Q: The target is ATP-dependent 6-phosphofructokinase: MKKIAVITPGGDAPGMNPAVRAVVREGLIRGHEVYGVYHGYRGLIDGNIERFNLRSVSGIINRGGTMLGTRRCPDMKTKEGQGRALANLAGHGIEGLVVIGGDGSMQGGAVLSRAGIKVIGIPASIDNDIFGTDETIGFDTAVNTSVEAIDKIRDTAASHDRIFIVEVMGREHGFLALSVGIAAGAEFILAPEAPLTVASLSAELNTERYCNKTSVIIVFAEGAGNPFTLAEQLRASVPVEIRVSSLGYIQRGGSPSARSRILACRFGAHAVELLSENRTNEVVVLQGDAVTSIPIETCVNGVKQLDDKLYKLAGRLSQ

The starting design is a 65-residue minibinder: MSRYLSIAEIEKKDIPDTDMKHVKVLIFIEDDNGELNLSTKEFTFPSSLSEEEVHEELNERLRSQ

How does it sit?

A: Its first strand makes backbone hydrogen bonds with target Arg243 and Ser245. Its other strands cover the target helix around Lys152, and its helix rests against target Phe228. All structures and binding outcomes here are computed, not measured.

Q: Binder Glu9 forms salt bridges with target Arg162 and Arg243, and binder Glu11 with Arg162. If I drop p.Glu9Gln with p.Glu11Asn, am I missing a better binder?

A: No, predicted binding is about the same, so the start stays. Gln9 hydrogen-bonds to target Thr156 and Asn11 to target Arg243, perhaps offsetting the lost bridges.

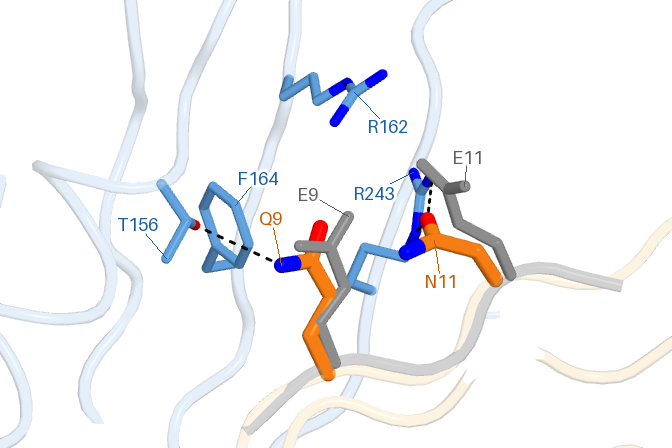
Changes p.Glu9Gln and p.Glu11Asn (old side chains gray, new orange) near target Thr156, Arg162 and Arg243 (blue). In every panel, a dashed line is a polar contact in that particular model; only those that persist from model to model count as bonds in the text.

Q: Binder Glu9 also lies against target Phe164; binder Lys24 has no steady contact. Does p.Glu9Ile with p.Lys24Gln improve binding?

A: No, predicted binding is far worse, with no reliable placement. Isoleucine may suit the arginines poorly, though neither change is isolated.

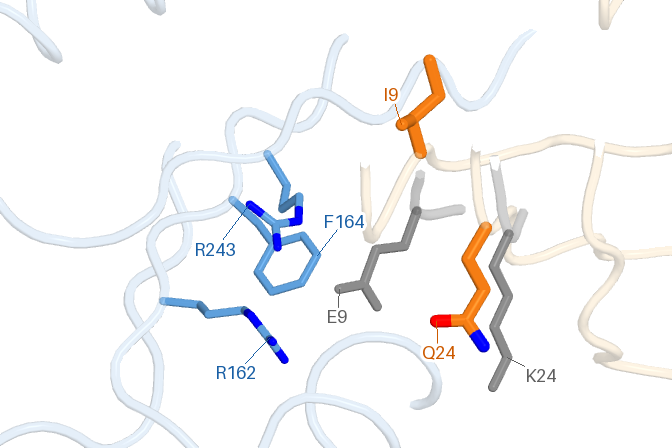
Changes p.Glu9Ile and p.Lys24Gln on the earlier pose, with target Arg162, Phe164 and Arg243.

Q: Binder Arg3 lacks steady contacts, Leu26 touches target Thr156, and Leu36 nestles against target Glu148, Ala149 and Lys152. How do p.Arg3Glu, p.Leu26Phe and p.Leu36Asn together affect the favorability of binding?

A: It is predicted to fall sharply, leaving no dependable pose. Losing Leu36's nonpolar packing is one possible cause.

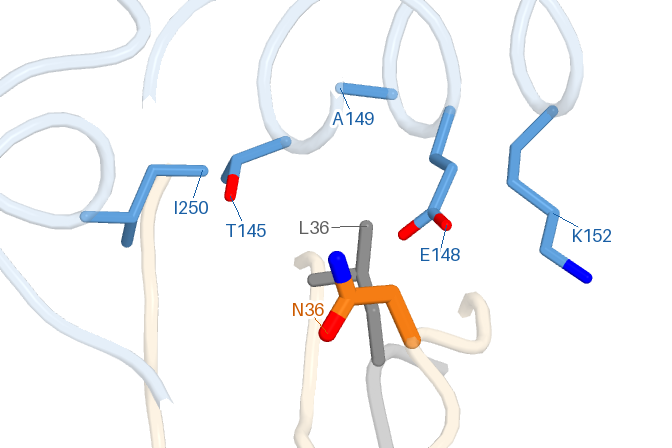
Change p.Leu36Asn near target Glu148, Ala149 and Lys152.

Q: Binder Ser6 hydrogen-bonds to target Leu247's backbone. Should p.Ser6Pro, with p.Leu36Met at that helix contact, bind worse than the running best?

A: Yes, far worse in the prediction, and its position is uncertain. Proline lacks a backbone NH and may distort the pairing strand.

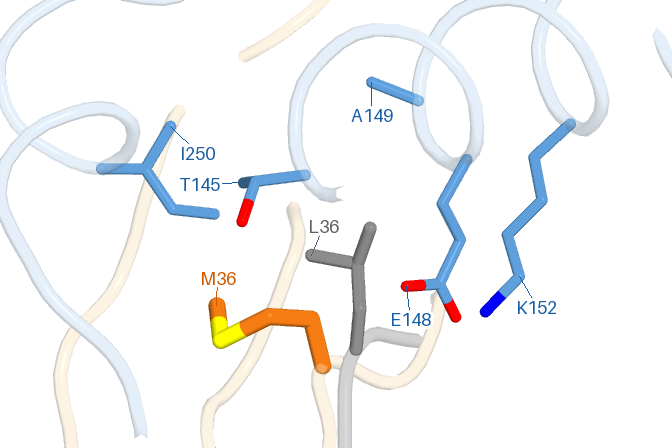
Change p.Leu36Met near target Glu148, Ala149 and Lys152.

Q: Binder Glu51 touches target Phe228 and pairs with target Arg235. What happens when p.Glu51Asn joins p.Glu9Leu and p.Leu36Met?

A: Predicted binding goes down. The binder sits differently, with Met36 against target Pro195, Leu196 and Thr197, while Leu9 and Asn51 only graze the surface. Losing salt bridges at both positions may unmoor it.

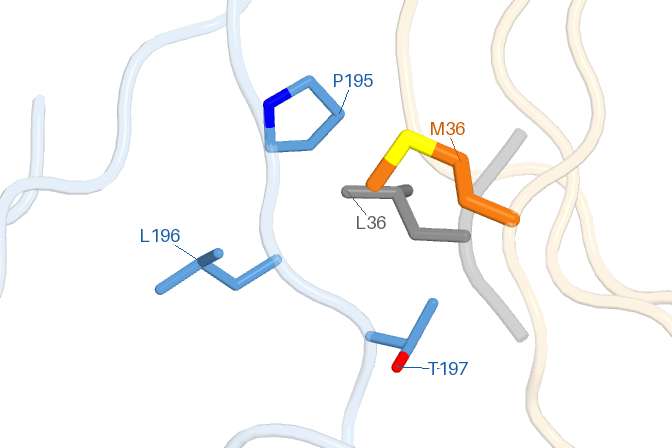
Change p.Leu36Met near target Pro195, Leu196 and Thr197, with the old binder laid onto the new pose.

Q: Binder Glu52 hydrogen-bonds to target Asn226 and touches Phe228. How does p.Glu52Asp, with p.Glu9Asp beside the arginines, stack up against the running best?

A: Behind it on predicted binding. Asp9 keeps target Arg243 but loses Arg162; Asp52 keeps target Phe228 but loses Asn226. Aspartate, one carbon shorter, probably lacks the reach.

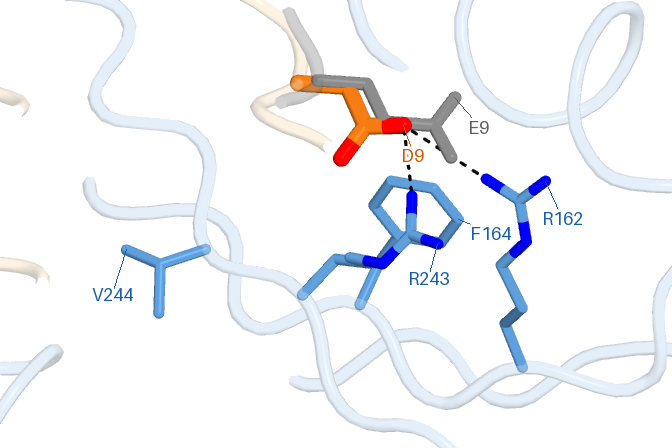
Change p.Glu9Asp near target Arg162, Phe164 and Arg243.

Q: Binder Leu36 meets the target helix, His55 touches target Phe228, and binder Leu58 has no steady partner. Would skipping p.Leu36Met, p.His55Tyr and p.Leu58Val mean missing a better binder?

A: Yes, this variant is predicted to bind better and becomes the running best. Met36 keeps leucine's contacts, and Val58 makes none. Tyr55 retains target Phe228 and adds packing and a backbone hydrogen bond at target Ser246. That could explain the gain, though the changes come together.

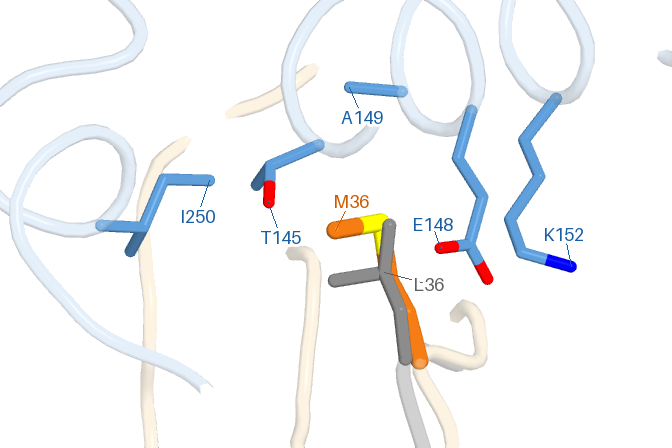
Change p.Leu36Met beside target Glu148, Ala149 and Lys152.

Q: Binder Ile10 makes a backbone hydrogen bond to target Arg243; binder Asn59 has no lasting contact. Does p.Ile10Leu with p.Asn59Asp help?

A: Yes, predicted binding rises, and both carry forward. Leu10 only brushes Arg243 and Asp59 gains no partner, so the contacts don't explain it.

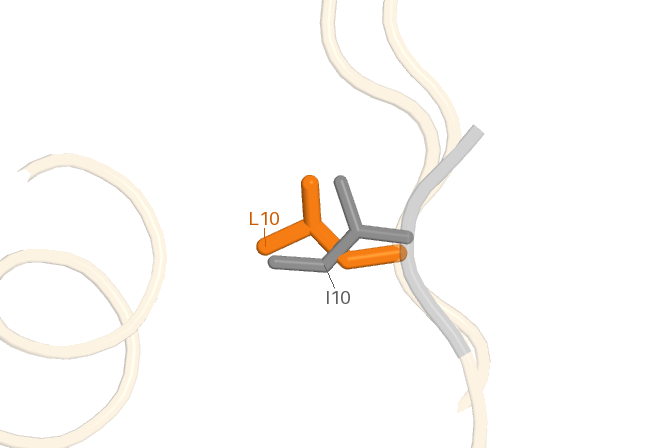
Change p.Ile10Leu, with no target residue close enough to draw.

Q: Binder Ser6 now simply rests against target Leu247, and Glu52 still meets target Asn226 and Phe228. How do p.Ser6Ala and p.Glu52Gln affect the favorability of binding?

A: It is predicted to rise, making this the running best. Both keep their contacts. Alanine may suit the nonpolar neighbor, while glutamine preserves reach without a charge to bury.

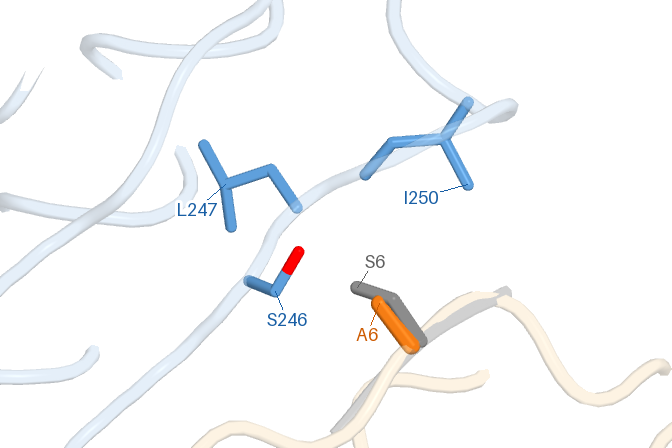
Change p.Ser6Ala near target Ser246, Leu247 and Ile250.

Q: Binder Lys12, Asp14 and Ser47 lack steady contacts. Should the variant with p.Lys12Leu, p.Asp14Pro and p.Ser47Ala bind worse?

A: No, it is expected to bind about the same, and isn't kept. The new residues also lack contacts, probably explaining this, although binder Glu11 picks up target Arg243 and binder Leu38 target Lys152.

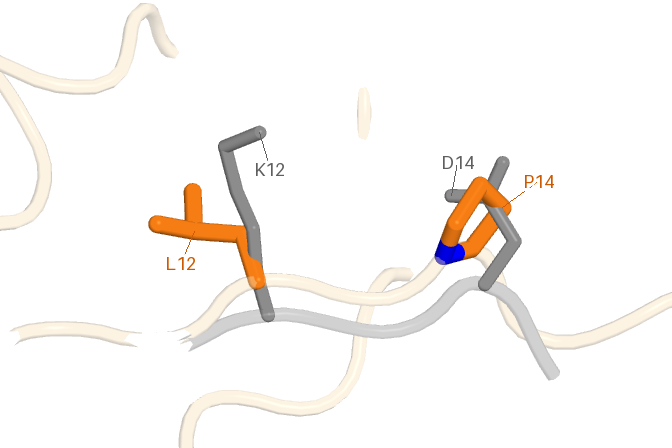
Changes p.Lys12Leu and p.Asp14Pro, with no target residue close enough to draw.

Q: Binder Leu38 touches target Thr156, and Glu51 still pairs with target Arg235. What happens with p.Leu38Ala and p.Glu51Arg?

A: Predicted binding drops steeply, and no convincing pose emerges. Arg51 may repel Arg235, and alanine offers less packing surface.

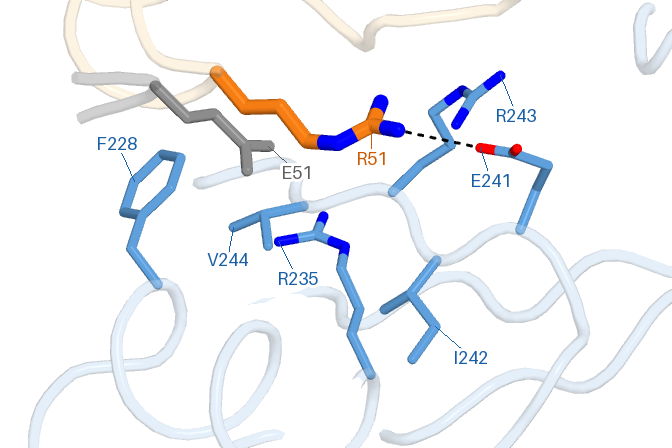
Change p.Glu51Arg near target Phe228, Arg235 and Arg243.

Q: Binder Glu9 still bridges both target arginines; binder Asp17, in a loop, has no steady contact. How does p.Glu9Ser with p.Asp17Gly compare?

A: Roughly level in the prediction, so the running best stands. Ser9 touches target Arg243 without either bridge, and Gly17 stays free. Binder Glu11 gains a bridge to Arg243, possibly compensating.

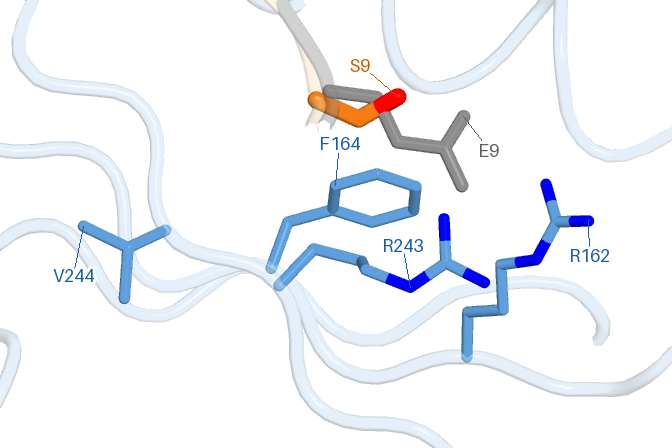
Change p.Glu9Ser near target Arg162, Phe164 and Arg243.

Q: Binder Leu10 grazes target Arg243, and Glu51 meets target Phe228 and Arg235. Would dropping p.Leu10Arg with p.Glu51Arg cost me a better binder?

A: No, drop it; predicted binding is far worse, without a trustworthy pose. Added positive charge probably clashes with this arginine-rich surface.

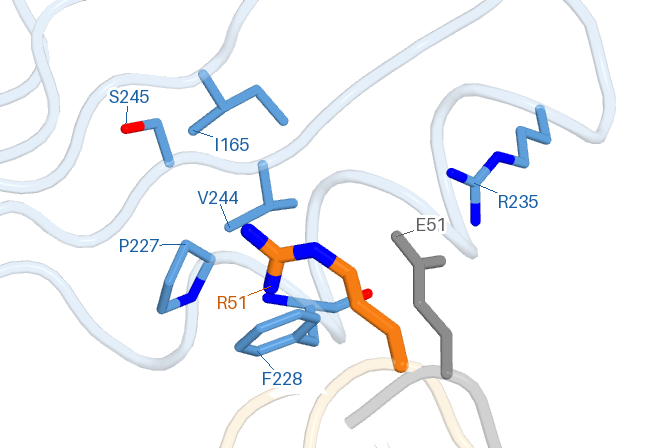
Change p.Glu51Arg on the earlier pose, near target Phe228 and Arg235.

Q: Binder Glu11 skims target Arg162 and Arg243, and Gln52 hydrogen-bonds to target Asn226. Does p.Glu11Ile with p.Gln52Asp improve binding?

A: No, it is predicted to be much worse. Ile11 scarcely reaches Arg243, and Asp52 keeps target Phe228 but again misses Asn226. Shorter reach and less negative charge near the arginines may both contribute.

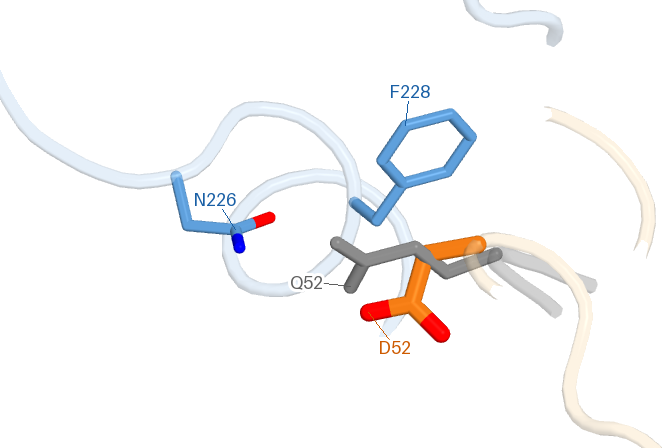
Change p.Gln52Asp near target Asn226 and Phe228.

Q: Which design is best overall?

A: The one carrying p.Ser6Ala, p.Ile10Leu, p.Leu36Met, p.Glu52Gln, p.His55Tyr, p.Leu58Val and p.Asn59Asp: MSRYLAIAELEKKDIPDTDMKHVKVLIFIEDDNGEMNLSTKEFTFPSSLSEQEVYEEVDERLRSQ

It is predicted to bind far better than the start, with a confidently modelled interface.

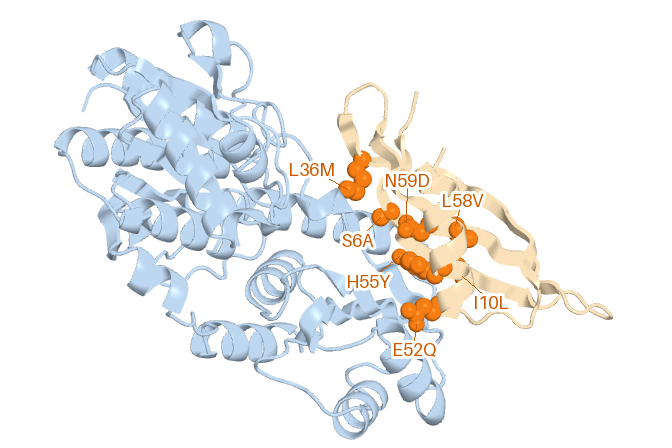
The final complex, target pale blue and binder pale orange, with changed side chains as orange spheres.

Q: What does this target want from a binder?

A: The predictions favor a strand paired through binder Ile7 to target Ser245, with binder Leu5 and Ala6 against target Ile250 and Leu247. Nonpolar binder Phe28, Met36 and Leu38 cover the target helix. Around target Phe228, they favor an acid at binder position 51 for target Arg235, a long polar side chain at 52 for target Asn226, and tyrosine at 55 for target Ser246. Binder Glu9 suits the target arginines, though glutamine and serine appear tolerated.

They disfavor variants with proline at binder position 6, nonpolar residues at 9, asparagine at 36, arginine at 51 or aspartate at 52, although each appears only alongside other changes.